# Substitutions in a minibinder for a Fibrobacter flavodoxin domain-containing protein

The target was a flavodoxin domain-containing protein from Fibrobacter.

Target sequence: MNSIIIYGSRYGSTKRYAERLAEITGLKAVFYTDVKNVADYDRVVYLGALCAGGVMGLKKTVCGLSASQELFVATVGLADPTDAENVNHIRGCIKKQVPASHYDESKIFHLRGAIDYTPMANKSTS

Starting binder sequence: DIDIEFIKSLLKKYGVKNGATFDILIIALLFMASSKKIKKKSKKERKKIAEKMVEKFLKKEKKNQ

Modelled complex:
Amino acid sequence: MNSIIIYGSRYGSTKRYAERLAEITGLKAVFYTDVKNVADYDRVVYLGALCAGGVMGLKKTVCGLSASQELFVATVGLADPTDAENVNHIRGCIKKQVPASHYDESKIFHLRGAIDYTPMANKSTS
Amino acid sequence: DIDIEFIKSLLKKYGVKNGATFDILIIALLFMASSKKIKKKSKKERKKIAEKMVEKFLKKEKKNQ
Repeated sequence: MNSIIIYGSRYGSTKRYAERLAEITGLKAVFYTDVKNVADYDRVVYLGALCAGGVMGLKKTVCGLSASQELFVATVGLADPTDAENVNHIRGCIKKQVPASHYDESKIFHLRGAIDYTPMANKSTS
Repeated sequence: DIDIEFIKSLLKKYGVKNGATFDILIIALLFMASSKKIKKKSKKERKKIAEKMVEKFLKKEKKNQ
């Protein structure tokens, strides 16, 4: 019954997505290094920024999970998530970070980051 | 039976455009629909819960804009 949102970046879109999800669901959102015992939760939603080695903080978070816990993963990155090559690469990384018992592509989502932080000037109006 | 296609059509019905809000609502609704408590409910009850969640969220967005 207990559920938690965990996020892997204090800055930018990843934290903002986690806060928005918390607002909609009513769950608490916690930065991944502040989680005391992830095994106390039945269900975990992990939002992580993409980096060169995969999803930031994901491996550390999943190391604490038991097989009975449910895991949802949302990646946040600048790469276009409608491009199948980008998605395949990201999912390949997740597959290496997450044990087979928790790897479920129906529970993996790909979000585009930096939408609120766009250096291009043609989005100056609201 | 709440799946991703039902949720997408629901969001489009309420005028939610593709983008960050659309994507985060899909995650939220799939997460909530997969809970053991909601899975025990009838198909009609689960759909009504999803509709109420979207309505509540859009009300908050309109009020806070």

None of these binders was made or assayed; all structures and effects on binding are computed predictions.

## Helix 2 and its neighbors

The first mutant combined A20→P in binder helix 2 with K36→P in helix 3, and its predicted affinity was higher than that of the starting design. P20 lay against target Y17, as the alanine had, while P36 reached target M1, giving that position a steady contact the lysine had lacked. Proline offers a compact nonpolar surface and is well tolerated at the start of a helix, which may have suited both sites. This mutant became the parent, the design to which further substitutions were made.

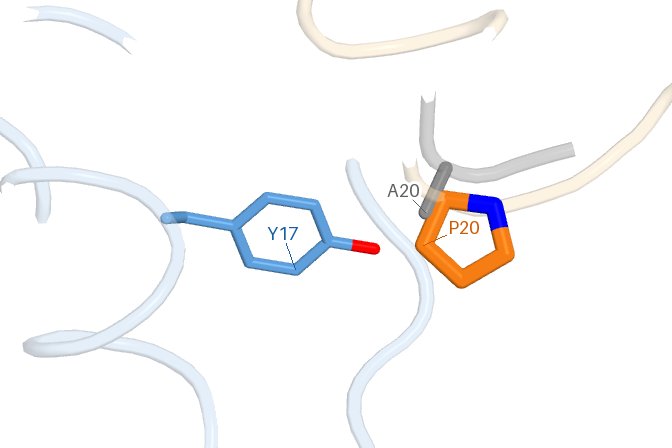
A20→P beside target Y17, with the old side chain in gray, the new one in orange and target residues in blue. These views use one predicted model apiece and draw its polar contacts as dashes; the discussion ignores those that don't recur across predictions.

With I24→W and A28→R, both in helix 2, predicted affinity decreased. The tryptophan retained the isoleucine's contacts with target Y17, R20 and L21 and extended to L111, and R28 remained against target I24. However, the binder shifted. Its I4 and D23 gained contact with target F109, but its P20 left target Y17 for P81, its M32 left target T25, and its F31 lost a backbone hydrogen bond to target R43. The larger side chains probably displaced the helix, so the added contacts came at the expense of existing ones.

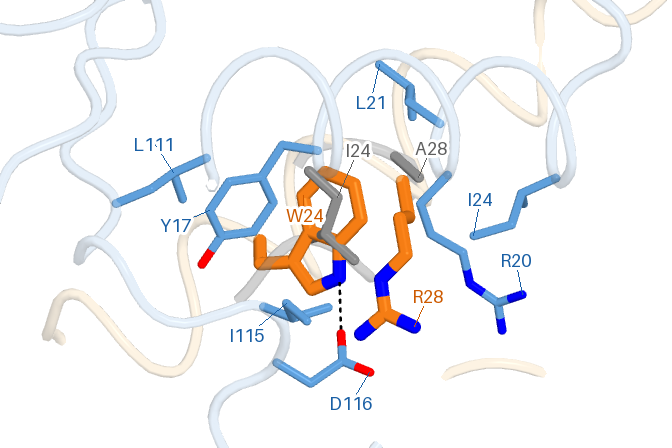
I24→W and A28→R with target residues including Y17, R20, L21, I24 and L111.

A mutant carrying P20→E, A28→V, F31→M and K60→Q had much lower predicted affinity. E20 formed a salt bridge with target R16, and V28 touched target T25 as well as I24. The original F31 had occupied a site formed by target S3, L27, R43, V45 and F72; methionine kept the backbone hydrogen bond but no longer reached S3 or L27. Binder M32 also lost target T25, and Q60 in helix 4 gave up the lysine's contact with target E23. A flexible chain may have filled the F31 site less well than a broad ring, although the other substitutions could have contributed.

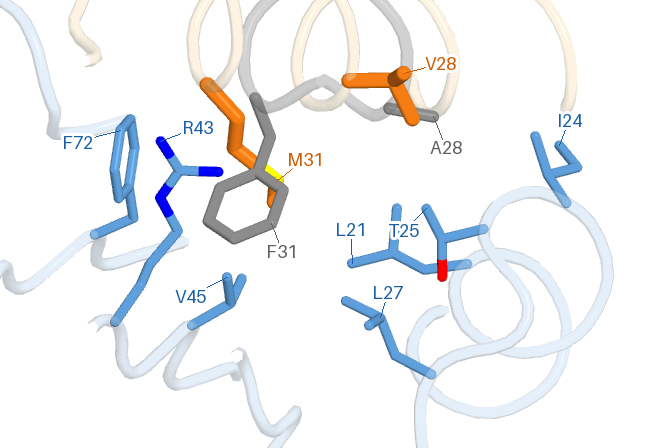
F31→M and A28→V with target I24, T25, L27, R43, V45 and F72.

The combination of F31→L, M32→F, P36→R and F57→L was predicted to be deleterious. Like methionine, leucine at 31 lost target S3 and L27. F32 made no lasting contact where M32 had met target T25, R36 only grazed target M1, and L57 in helix 4 kept target I24 but lost R20. The binder also shifted, suggesting that hydrophobic character could not make up for a change of shape.

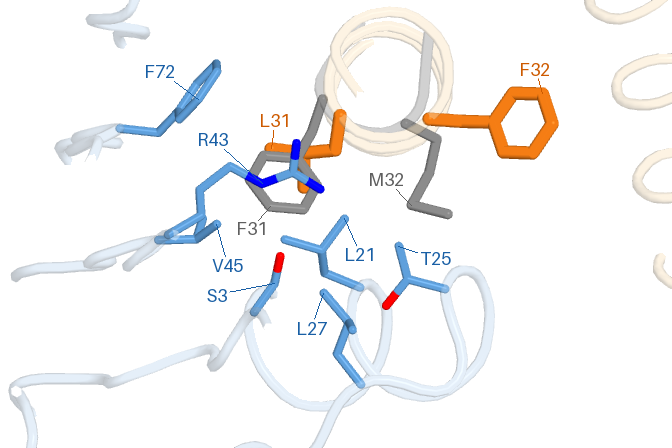
F31→L and M32→F with target S3, T25, L27, R43, V45 and F72.

Predicted affinity fell sharply with A28→V and F57→M. In the parent, both residues had rested on target I24, and F57 had also met target R20. The mutant could not be placed reliably on the target, so its contacts were unknown. Valine is bulkier than alanine and less favorable in a helix, while methionine lacks the flat face of phenylalanine; either difference might have disturbed the fit.

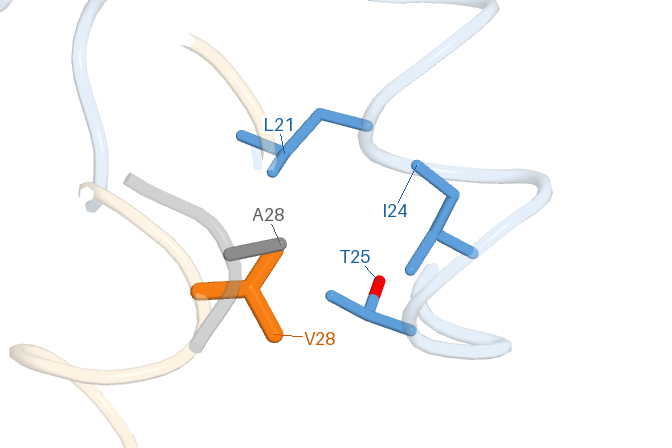
A28→V with target L21, I24 and T25.

Introducing I24→S and L30→S into helix 2 lowered predicted affinity. Binder I24 had covered target Y17, R20 and L21, and L30 had lain against target F109. The mutant bound differently in the model, with S24 beside target F72 and hydrogen bonded to R43 and E70, and S30 just brushing target L21 and I24. Small polar side chains probably left too little nonpolar surface to hold the original arrangement.

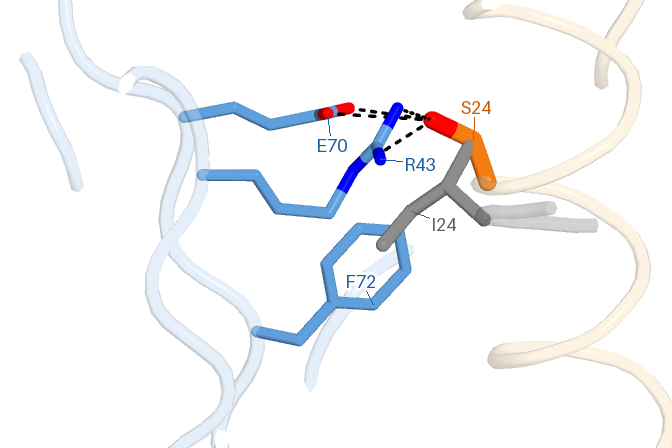
I24→S with target R43, E70 and F72, with the parent superimposed on the mutant's pose.

The helix 2 pair L25→R and F31→Q was predicted to be strongly deleterious, and no dependable binding mode emerged. Binder L25 had contacted target I24, and F31 had sat against target L27, V45 and F72. Placing charged or polar groups on these hydrocarbon surfaces would be expected to strip away their water without supplying replacement hydrogen bonds.

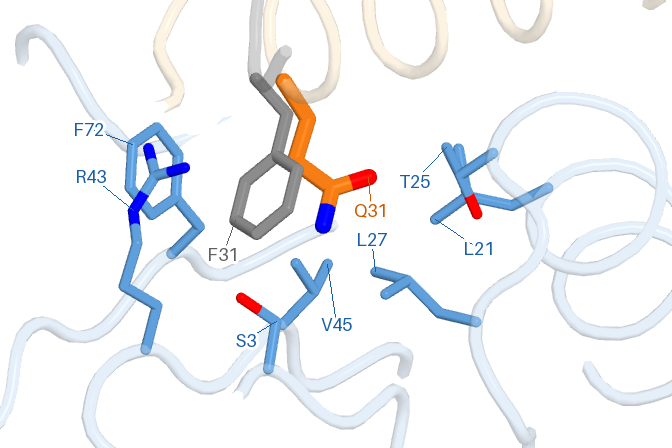
F31→Q near target L27, R43, V45 and F72, with the mutant superimposed on the parent's pose.

## Around target R20, I24 and F72

With T21→N in helix 2 and K56→D in helix 4, predicted affinity increased. N21 hydrogen bonded to target R20, as the threonine had, and neither residue at 56 had a steady partner on the target. The contacts therefore did not explain the gain, although the binder's reduced positive charge may have helped. This mutant became the parent.

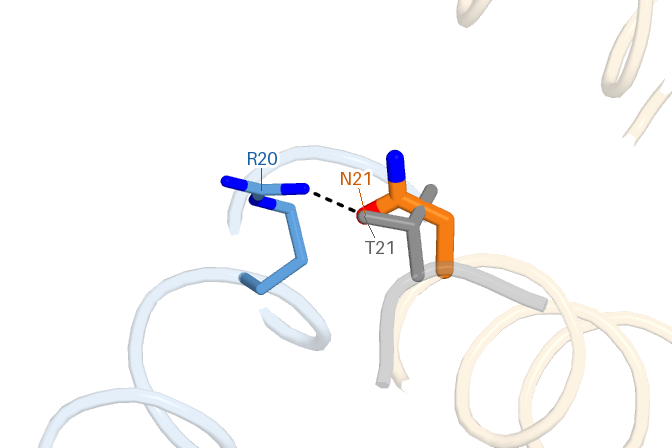
T21→N beside target R20.

Predicted affinity was far lower for the mutant with P20→T, A28→E, F31→H and F57→S, whose position on the target was uncertain. The parent had used these residues to cover target Y17, I24 and the site around F72. Every replacement was more polar, so a general loss of hydrophobic contact was a plausible cause.

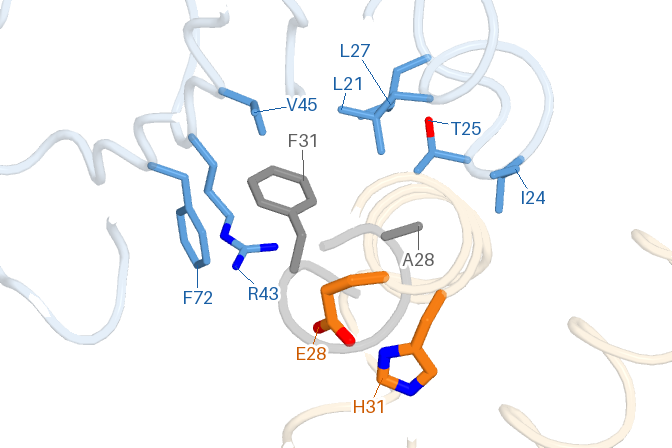
F31→H and A28→E near target I24, T25, R43, V45 and F72, with the mutant superimposed on the parent's pose.

Together, I24→Y and F31→Y greatly decreased predicted affinity and left no reliable model of the complex. Tyrosine at 24 would need more room than isoleucine beside target Y17 and L21. At 31 it preserved the ring but added a hydroxyl, which may have found neither space nor a hydrogen bonding partner near target V45 and F72.

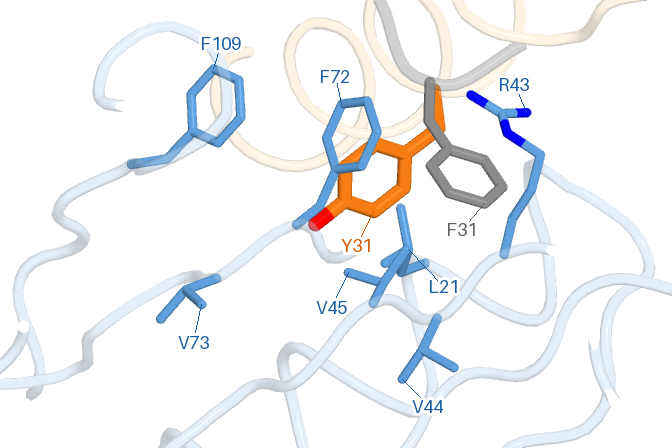
F31→Y near target L21, R43, V45 and F72, with the mutant superimposed on the parent's pose.

When F31→Y was instead paired with M53→G in helix 4, predicted affinity was again much lower and the binding mode unresolved. M53 had made only glancing contact with target I24, but glycine could have destabilized its helix. Tyrosine at 31 was common to both mutants, which implicated the hydroxyl without isolating its effect.

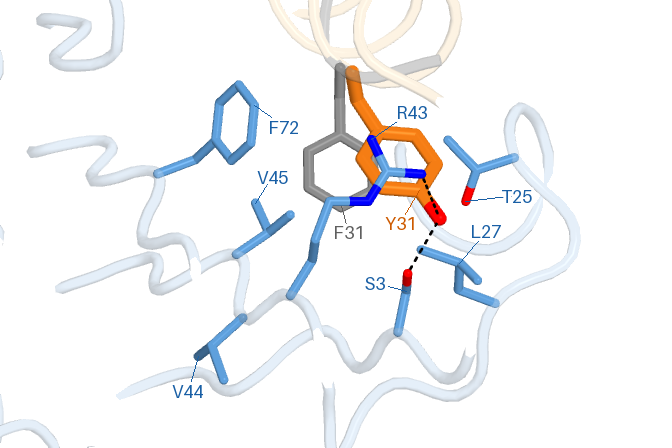
F31→Y with target S3, L27, R43, V45 and F72.

## Contacts with target F109, R43 and R112

The set L30→G, F31→L, K60→A and E61→K caused a large decrease in predicted affinity. G30 no longer reached target F109, and L31 retained only target R43 and V45, without the backbone hydrogen bond. In helix 4, A60 lost a marginal contact with target E23, and the charge reversal at 61 removed a salt bridge to target R20. The binder shifted, and its S34 lost a hydrogen bond to target R43. Nonpolar and polar contacts had been lost together, so their costs could not be separated.

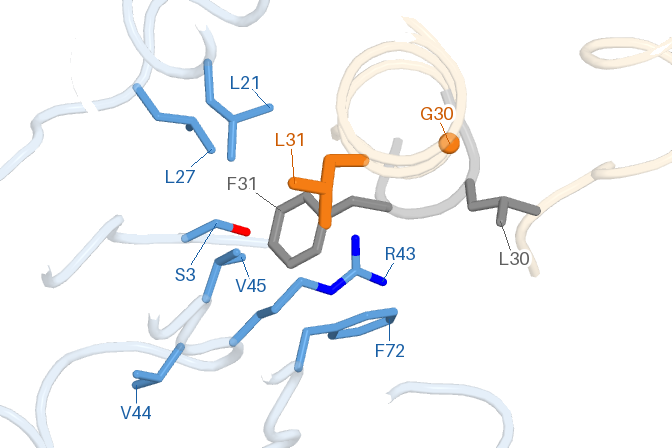
F31→L and L30→G with target S3, L21, L27, R43, V45 and F72.

Predicted affinity was lower with L30→Q and S34→N in helix 2. Q30 still lay against target F109, though its amide was probably a poorer match for the ring than leucine. N34 lost the serine's hydrogen bond to target R43 and only skimmed R43, E70 and F72. Hydrogen bonds depend on distance and angle, so one polar residue need not stand in for another.

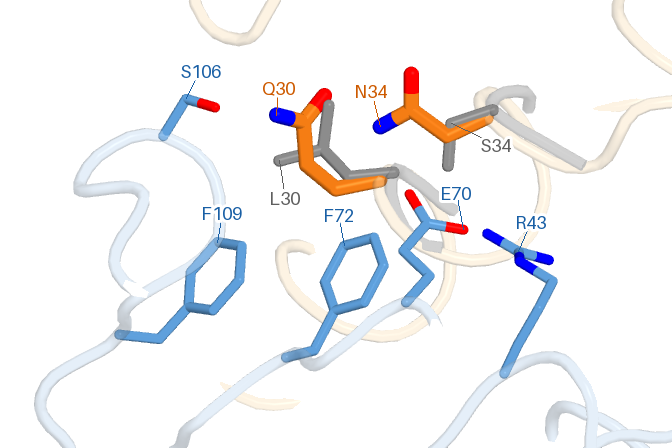
S34→N and L30→Q with target R43, E70, F72 and F109.

A mutant combining I4→L, I27→L, K41→L and M53→I had higher predicted affinity. L27 in binder helix 2 kept target L21 and F109 but exchanged L111 for V45. Positions 4 in helix 1 and 41 in a loop remained without steady target contacts, and position 53 still only grazed target I24. Elsewhere, binder D23 gained a salt bridge to target R112 and a hydrogen bond to its backbone, binder I26 met target F109, and binder L25 lost target I24. Leucine's different branching may have seated helix 2 better, but the other substitutions could have acted through the binder's fold. All were carried forward in the new parent.

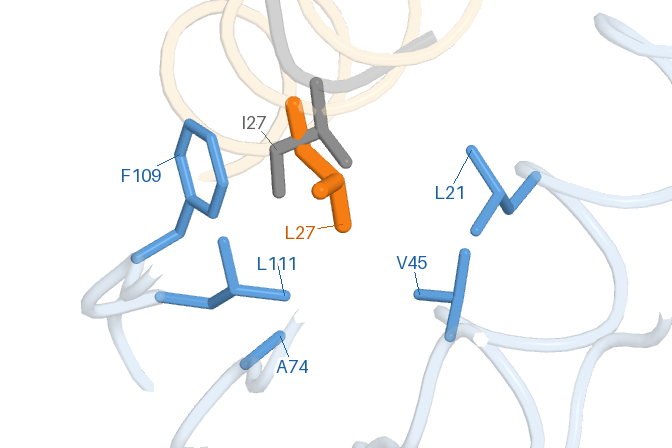
I27→L with target L21, V45, A74, F109 and L111.

The pair N18→D and D23→L was predicted to be highly deleterious, and the binder could not be positioned with confidence. N18, in the loop before helix 2, had lightly touched target R112. D23 had contacted target L111 and made both polar interactions with R112. Leucine could supply neither, and an aspartate at 18 apparently did not compensate.

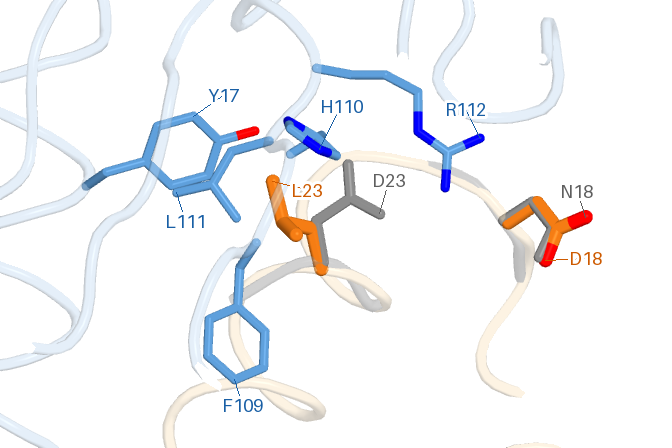
D23→L and N18→D near target F109, L111 and R112, with the mutant superimposed on the parent's pose.

The combination of L30→I and S35→D was predicted to be roughly neutral. Isoleucine preserved the contact with target F109, consistent with a preference for an aliphatic side chain there. D35, in the loop after helix 2, only brushed target R43, as serine had, and formed no salt bridge despite its charge. Binder K60 lost its salt bridge to target E23. The parent was retained.

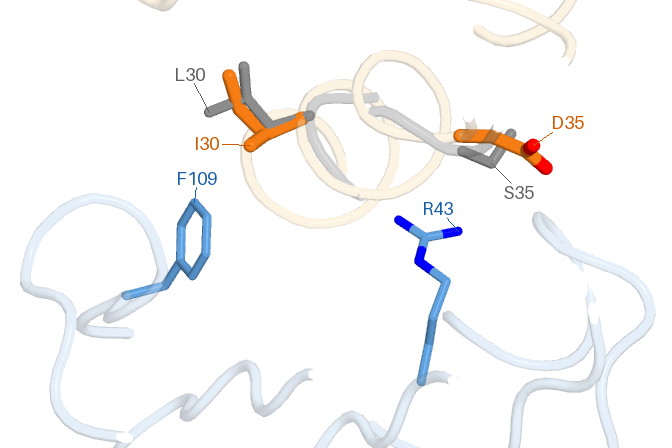
L30→I and S35→D with target R43 and F109.

With L27→K and F57→Y, predicted affinity dropped steeply, and the complex was too uncertain for contacts to be assigned. Binder L27 had been nestled among target L21, V45 and F109, where burying a lysine charge would probably be costly. The hydroxyl added at 57, beside target R20 and I24, might also have contributed.

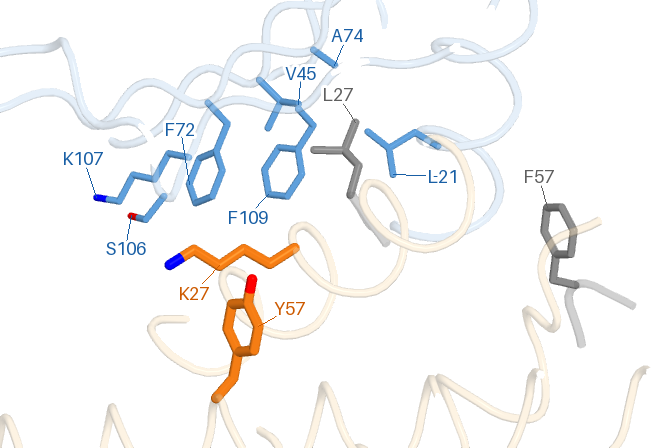
L27→K and F57→Y, with target residues including L21, V45, F72 and F109.

## The interface as a whole

The best design carried I4→L, A20→P, T21→N, I27→L, K36→P, K41→L, M53→I and K56→D. Its predicted affinity was much higher than that of the starting binder, and its interface was modelled with confidence.

Final binder sequence: DIDLEFIKSLLKKYGVKNGPNFDILILALLFMASSPKIKKLSKKERKKIAEKIVEDFLKKEKKNQ

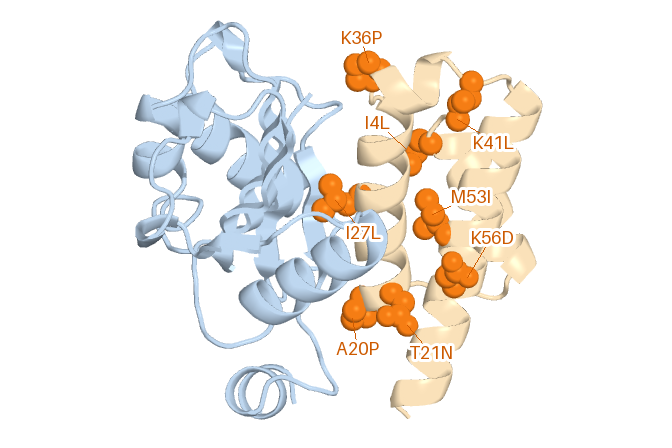
The final complex, with the target in pale blue, the binder in pale orange and side chains that differ from the start as orange spheres.

Because substitutions were made in groups, the preferences at individual positions remained inferences. The predictions favored a closely fitted hydrophobic face on binder helix 2: isoleucine at 24 against target Y17 and L21, leucine at 27 among target L21, V45 and F109, leucine or isoleucine at 30 on target F109, and phenylalanine at 31 beside target L27, V45 and F72. A small alanine at 28 and phenylalanine at 57 suited target I24, and prolines at 20 and 36 met target Y17 and M1.

Around this face, the favored design paired binder D23 with target R112, S34 with R43, K60 with E23 and E61 with R20. The predictions argued against polar or charged residues on the hydrophobic face, added bulk at 24 or 28, and removal of the aspartate at 23. Every mutant that replaced F31 or F57, even with tyrosine, had lower predicted affinity.